The target is the intracellular proteinase inhibitor BsuPI domain-containing protein from Terriglobus albidus.

Target sequence: MRTWAVASFFALLSCAEAFAQVSATFYLDKDVIQSGQRAILHFKVTNLGSSPYMLNTTGLPNQPFCSGYSFKVLRQPSSASNQNGALANTCVINGQFHHVSIAPGATYVQDIDLSLYLDLQVRGEYVIEVSHRPIPWSGGAHDPANAKADLSLRVE

Starting minibinder: SPPDAVVEFEVDGRPVRIEVFDLGDDEYVLIMFTDGEIYYIFMRLPREQPESTVEVQGLEVTLRKLSEKDFRLRVAGPEETRTFELRL

Predicted starting complex, target first:
């Protein structure tokens, strides 16, 4: 009986470093194109986690907003029509969401033809804001592939 | 979570229910129930484009942002139109 108060443990709270489960970036296939050429956008996603990552692909290529993509023209040639009101801002889905599975350590690149949504025929300088946001109710990944970039494009 | 607004009505003899959710960042979803089907209608309504229209099953669905919290929902069939004022 008595007297050894044995040292209690320390439960170190795990300082879980907030590791991003995915690395996601936008880049253009080319930053200079000729008038009439397609402007291909790449969305590169690398799974840094230990389990499959489900990237939403619903509605591509016709309705990129269904997959969480948004585009905004920040700058265009002065002779070009203002096109921000005509950008794809709607999505209609009849109950079915689609994904690609990205294995741990794997990289997936989603190609997006910006020429489907933007009028890039007028020669000059463009700055395009591109973003990706998780879509609620998609049933896919819990970790968002949040990315946003301002991309410069020259049309010659 | 519960919808920010709900409407139930008939248009051209068809029962329709629409649940509206404000997702933030000028984004909205309308979950439309008609004829035993469920449609997810996602819309972005920034200040420069405060109105968008989609077609679902022969119905034209329009959401217009009138102010920060006040919206107009319009559902038009071939013969009838229903209009609702919503506060989100």

All structures and outcomes here are model predictions, and none comes from an experiment.

## Candidate 1: P46T

Binder loop residue P46 only grazes the target's N89. Introducing P46T leaves predicted affinity unchanged, so the starting design remains the incumbent. T46 makes no lasting contact, suggesting that this position contributes little.

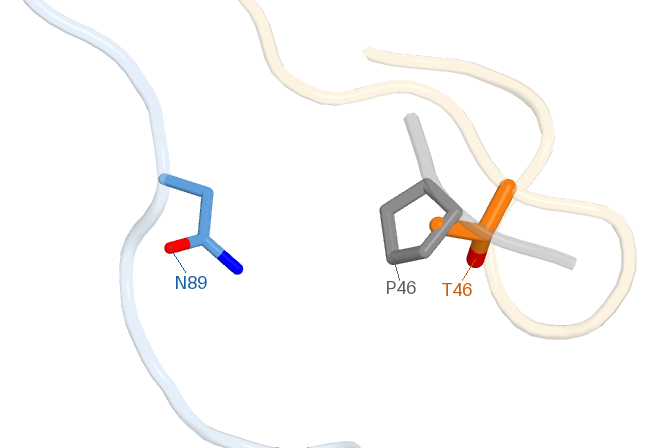
P46T near target N89, with the old side chain gray, the new one orange and target residues blue. The close-ups each come from a single predicted structure, whose polar contacts are dashed; the text counts only contacts that most of the models share.

## Candidate 2: Q49N

Q49, in the same loop, hydrogen-bonds to target N89. The binder with Q49N is a comparable predicted hit, and the incumbent stays. The shorter amide bonds to the backbone of target G85 instead, apparently an even trade.

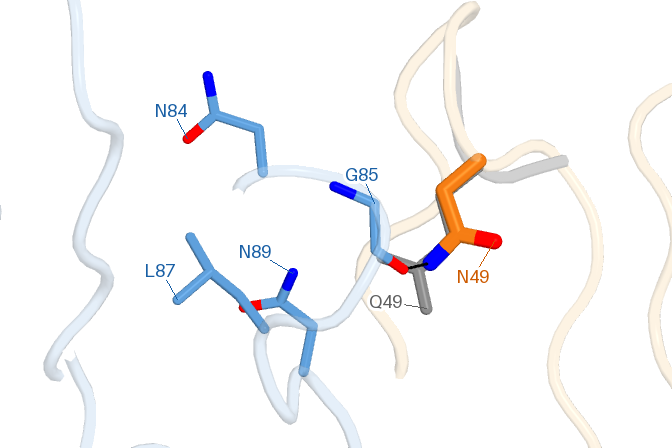
Q49N with target N84, G85, L87 and N89.

## Candidate 3: L23F and S52A

On binder strand 2, L23 rests against target P136 and W137; on strand 5, S52 brushes target T90. This variant is predicted to bind more avidly and becomes the incumbent. Both new residues keep the same partners, and binder V29 now reaches P136. An aromatic ring may suit the proline and tryptophan rings, though neither substitution is isolated here.

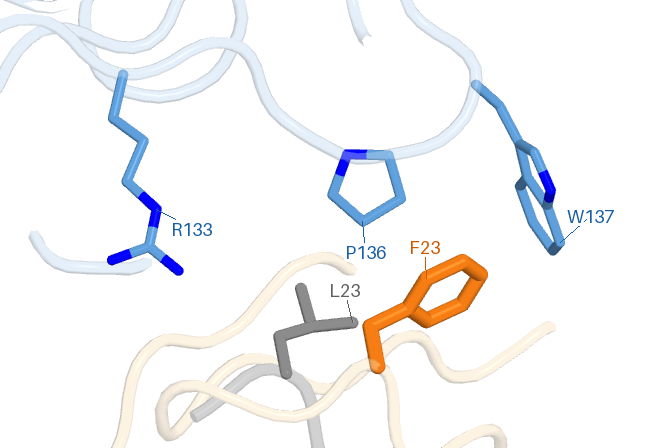
L23F with target R133, P136 and W137.

## Candidate 4: I41M and F42Y

On strand 4, I41 lightly touches target C91 and V92. F42 pairs its backbone with C91 and lies against target C91, I93, F97 and I135 to W137. With both substitutions introduced, predicted affinity falls, and neither is kept. M41 remains peripheral, while Y42 gains target F65 but loses I93, F97 and W137. The hydroxyl may fit this nonpolar patch poorly, but I41M could also contribute.

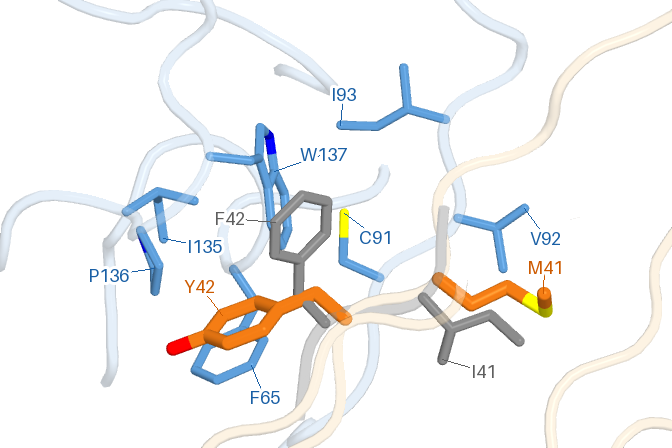
F42Y and I41M with target F65, C91, V92, I93 and I135 to W137.

## Candidate 5: F42M

This substitution replaces the same broadly contacting ring on its own. With F42M installed, the design is expected to be an equivalent binder, and F42 stays. Methionine retains the C91 backbone pairing and touches target F65, I135 and W137, so an aromatic ring seems dispensable here.

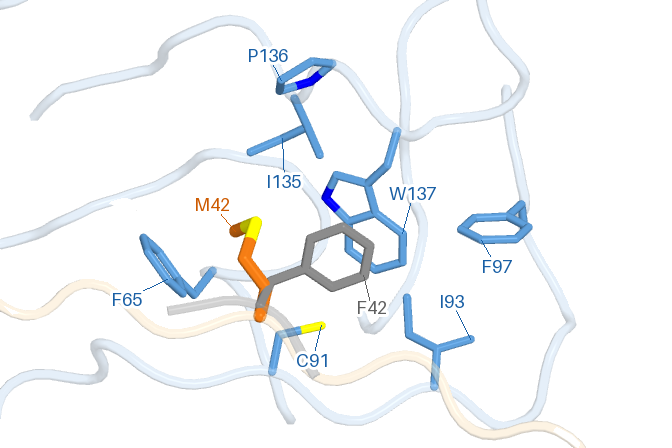
F42M with target F65, C91, I93, F97 and I135 to W137.

## Candidate 6: F23L and E85R

Binder F23 covers target P136 and W137, while binder E85, on strand 8, has no stable contact. Introducing the pair decreases predicted affinity, and both are dropped. L23 touches target R133 and P136 but not W137, and binder V29 leaves P136. Since R85 also stays off the target, losing the ring is the likelier cause.

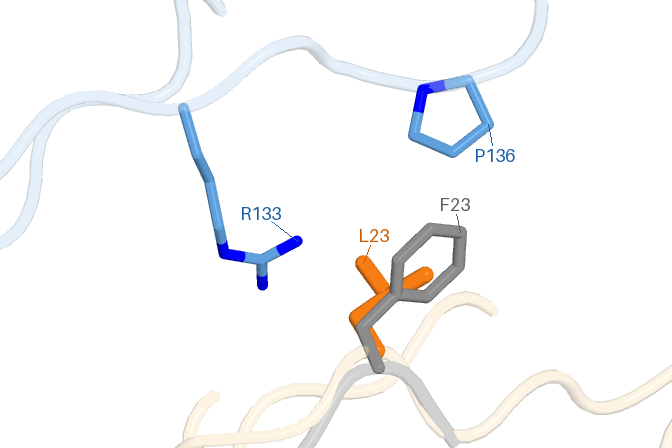
F23L with target R133 and P136, the old binder overlaid on the new pose.

## Candidate 7: E27D

E27, on strand 3, forms a salt bridge with target R133. The binder with E27D is a stronger predicted hit and takes over as incumbent. Aspartate keeps the bridge and adds contact with target P136, while binder D25 swaps its own R133 bridge for a hydrogen bond through its backbone. The shorter acid may fit more snugly in this setting.

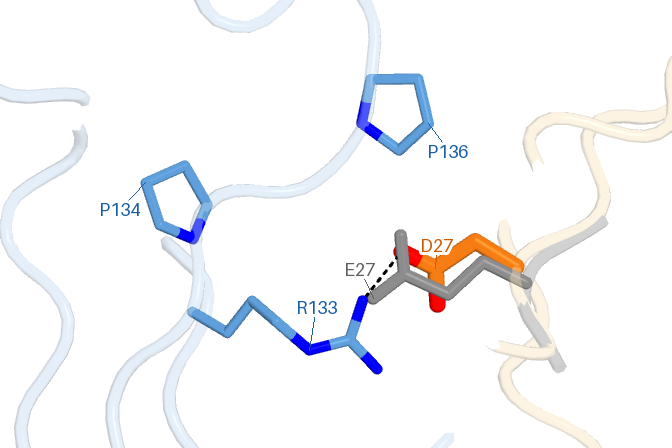
E27D with target R133, P134 and P136.

## Candidate 8: D27L

D27 pairs with target R133 and touches P136. The D27L variant is predicted to bind far less avidly than the incumbent and is set aside. Leucine holds no steady contact and the pose shifts, with binder D26 bridging to R133 and binder Y28 meeting target F65 and R133. These replacements apparently cannot make up for the acid at 27.

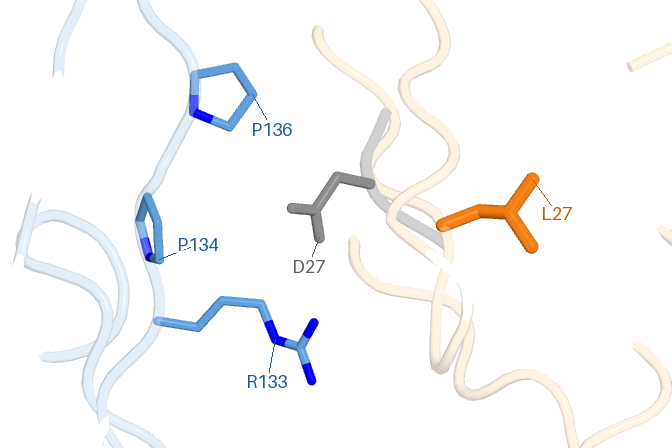
D27L with target R133, P134 and P136.

## Candidate 9: D27E and A52E

Alongside the change to R133's partner D27, this candidate replaces A52, which skims target N89 and T90. With both introduced, predicted affinity falls sharply, and the incumbent stands. E27 keeps the bridge but loses P136. E52 presses against N89 and T90 and bonds to the N89 backbone, while binder R44 loses a backbone hydrogen bond to N89. Glutamate at 52 may disturb this edge, although the two effects are not separated.

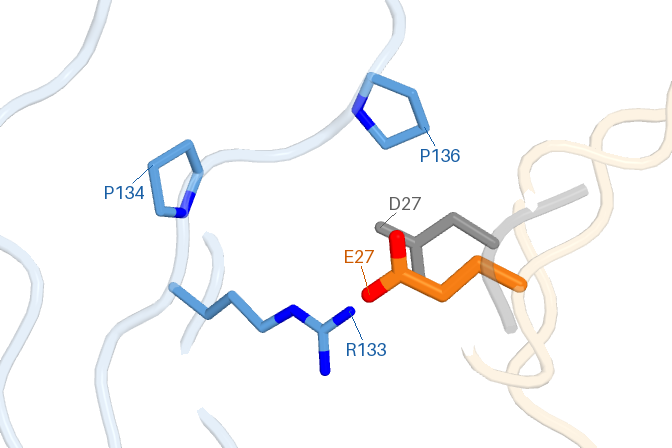
D27E with target R133, P134 and P136.

## Candidate 10: D27F

An aromatic ring now replaces the acid that contacts target R133 and P136. With D27F installed, the design is expected to be a much inferior binder, so D27 stays. F27 finds no stable partner, and binder V29 loses target P136 and W137. As with leucine, D26 picks up R133, yet position 27 itself appears to need the charge.

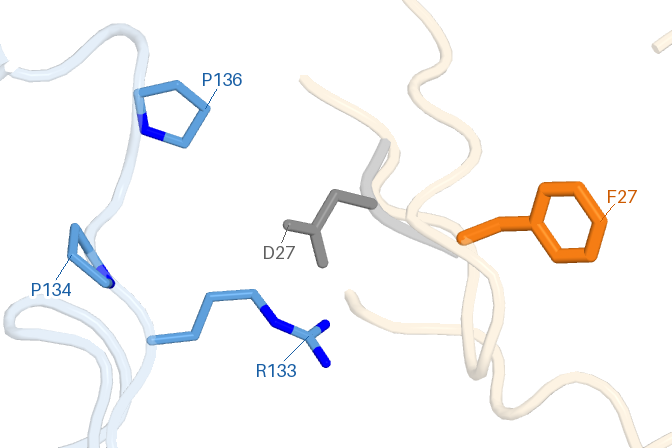
D27F with target R133, P134 and P136.

## Candidate 11: R44K

R44, on strand 4, lies against target F65 and R133 despite the latter's like charge. It bonds through its backbone to target N89 and also to the R133 backbone. Introducing R44K greatly decreases predicted affinity, and it is discarded. Lysine keeps F65 and N89 but loses the packing and hydrogen bond with R133 while remaining near its charge. Arginine's flat guanidinium group may be what makes that proximity tolerable.

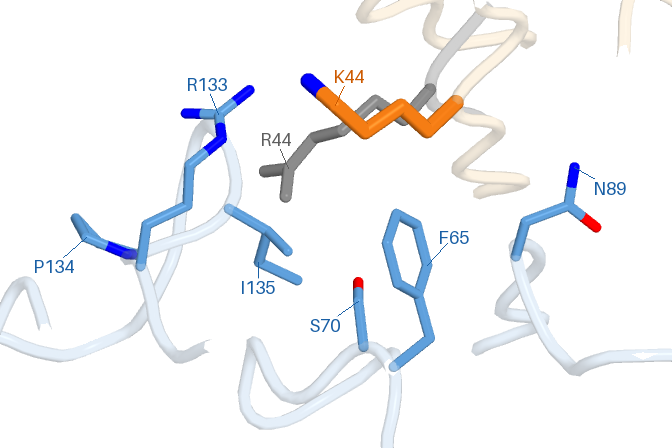
R44K with target F65, S70, N89 and R133 to I135.

## Candidate 12: F42P

F42 pairs with the target's C91 backbone and spreads over C91, I93, F97, I135 and P136. The binder with F42P is a stronger predicted hit and becomes the incumbent. Proline has no amide hydrogen and gives up the pairing, but its backbone bonds to target T90 and its ring touches target F65, C91 and I135. Binder Y40 gains I93 and F97, and binder Y39 gains target V92. The compact ring may let these neighbors settle closer.

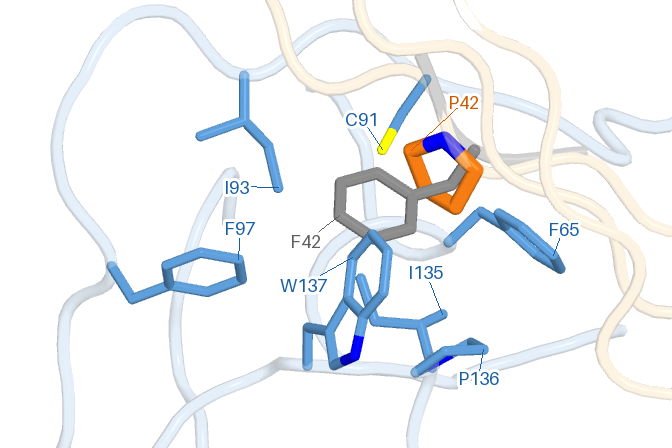
F42P with target F65, C91, I93, F97 and I135 to W137.

## Candidate 13: E51Q

E51, on strand 5, bonds to target N89 through its backbone. The E51Q variant is predicted to bind about as well as the incumbent and is not adopted. The bond persists, as expected for a contact that does not use the side chain.

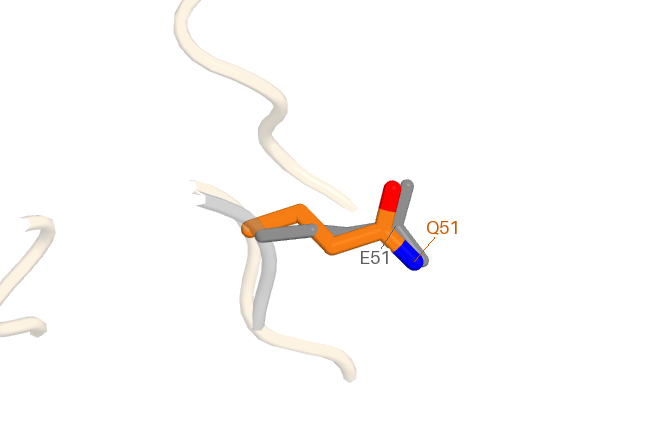
E51Q, with no target residue near enough to be drawn.

## Candidate 14: Y40W

Y40, on strand 4, pairs its backbone with target I93, contacts target I93, F97, I135 and W137, and bonds to the P136 backbone. With Y40W introduced, predicted affinity holds steady, and Y40 is retained. Tryptophan keeps only the I93 and F97 interactions, which may be the essential ones.

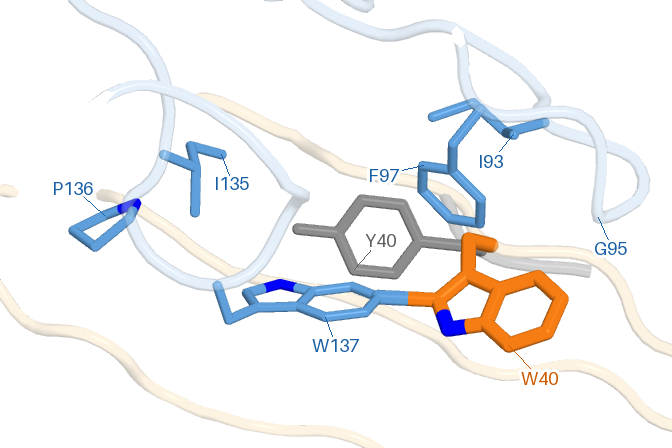
Y40W with target I93, G95, F97 and I135 to W137.

## Candidate 15: R44W

R44 still rests on target F65 and R133 and bonds to N89. With R44W installed, the design is expected to be a far inferior binder, and arginine stays. Tryptophan preserves these contacts, but binder Y39 loses target V92, and Y40 loses its I93 packing and P136 bond. Its bulk may unsettle the strand, though the contacts only partly explain so large a drop.

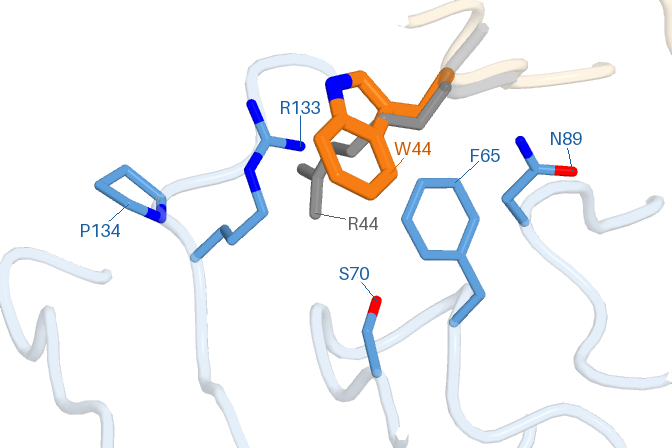
R44W with target F65, S70, N89, R133 and P134.

## Candidate 16: F23L and D27E

F23 sits on target P136 and W137, and D27 bridges to target R133. Introducing both substitutions decreases predicted affinity, leaving the incumbent in place. E27 keeps the bridge, but L23 loses W137 and binder V29 loses P136. This echoes candidate 6 and again suggests that leucine covers the patch less well.

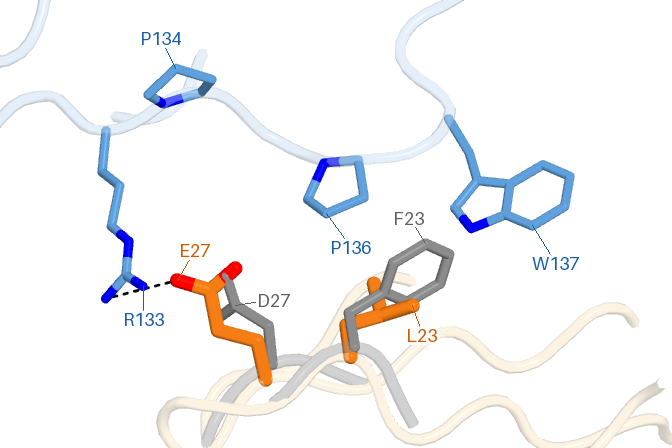
F23L and D27E with target R133, P134, P136 and W137.

## Candidate 17: D27E

Here the acid facing target R133 is lengthened alone. The binder with D27E is a comparable predicted hit, and D27 remains. E27 keeps the bridge and lies along R133, so aspartate's earlier advantage seems to depend on its surroundings. This result points to F23L as the main liability in candidate 16.

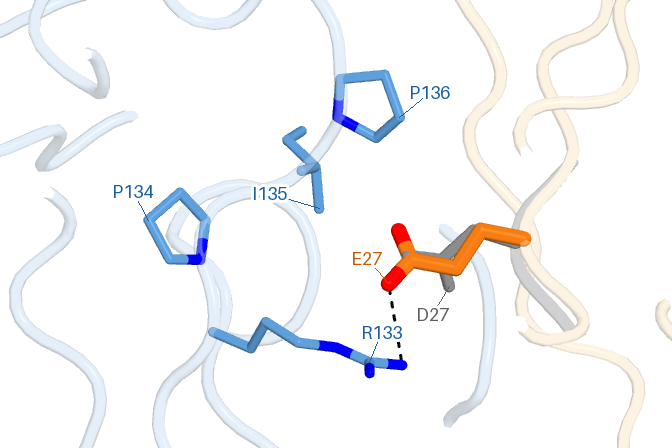
D27E with target R133 to P136.

## Candidate 18: Y40F and P42Y

Y40 contacts target I93, F97 and I135 to W137, while P42 touches target F65, C91 and I135. This variant is predicted to bind less avidly than the incumbent and is not kept. F40 loses I135 to W137 and meets target A5, V6 and F9. Y42 restores the C91 pairing, bonds to target R133 and reaches P136 and W137, but binder F21, F23 and I31 all lose W137. Tyrosine may crowd them out, although Y40F could share the responsibility.

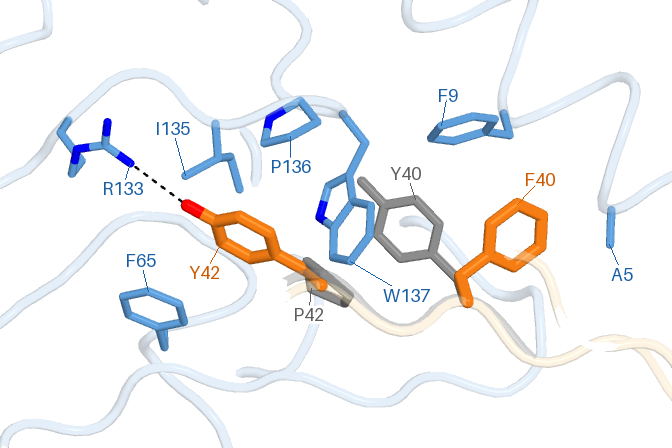
Y40F and P42Y with target A5, F9, F65, R133 and I135 to W137, the old binder overlaid on the new pose.

## Final design and target preferences

The best design overall is candidate 12, carrying L23F, E27D, F42P and S52A. Its interface is modelled confidently, and it is predicted to bind far better than the start.

Final sequence: SPPDAVVEFEVDGRPVRIEVFDFGDDDYVLIMFTDGEIYYIPMRLPREQPEATVEVQGLEVTLRKLSEKDFRLRVAGPEETRTFELRL

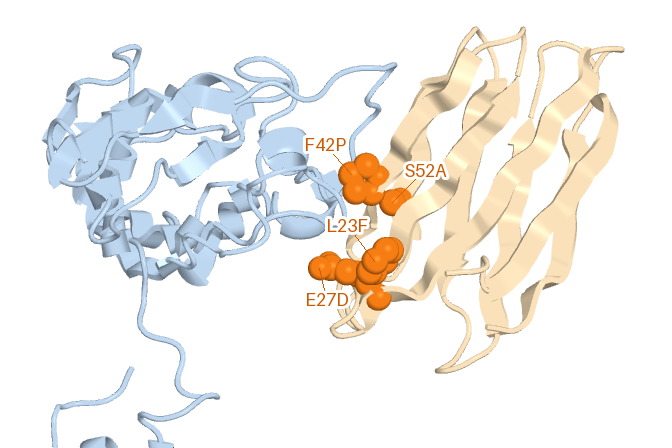
The final complex, with the target pale blue, the binder pale orange and side chains changed from the start as orange spheres.

The predictions favor a binder strand running along target N89 to I93, with backbone bonds from positions 40, 42 and 44. They favor an aromatic residue at 40 against target I93 and F97, compact proline at 42, and arginine at 44 beside target F65 and R133. Target P136 and W137 are best covered by a nonpolar cluster of binder F21, F23, V29 and I31, and R133 calls for aspartate or glutamate at 27. Binder A52, V54 and V56 supply small nonpolar contacts with target T90 and V92, while positions 46, 49 and 51 tolerate the changes tried.

The predictions argue most clearly against hydrophobic residues at 27 and lysine or tryptophan at 44. Leucine at 23 also looks unfavorable. Tyrosine at 42 and glutamate at 52 are suspect, though each is tested only alongside another substitution.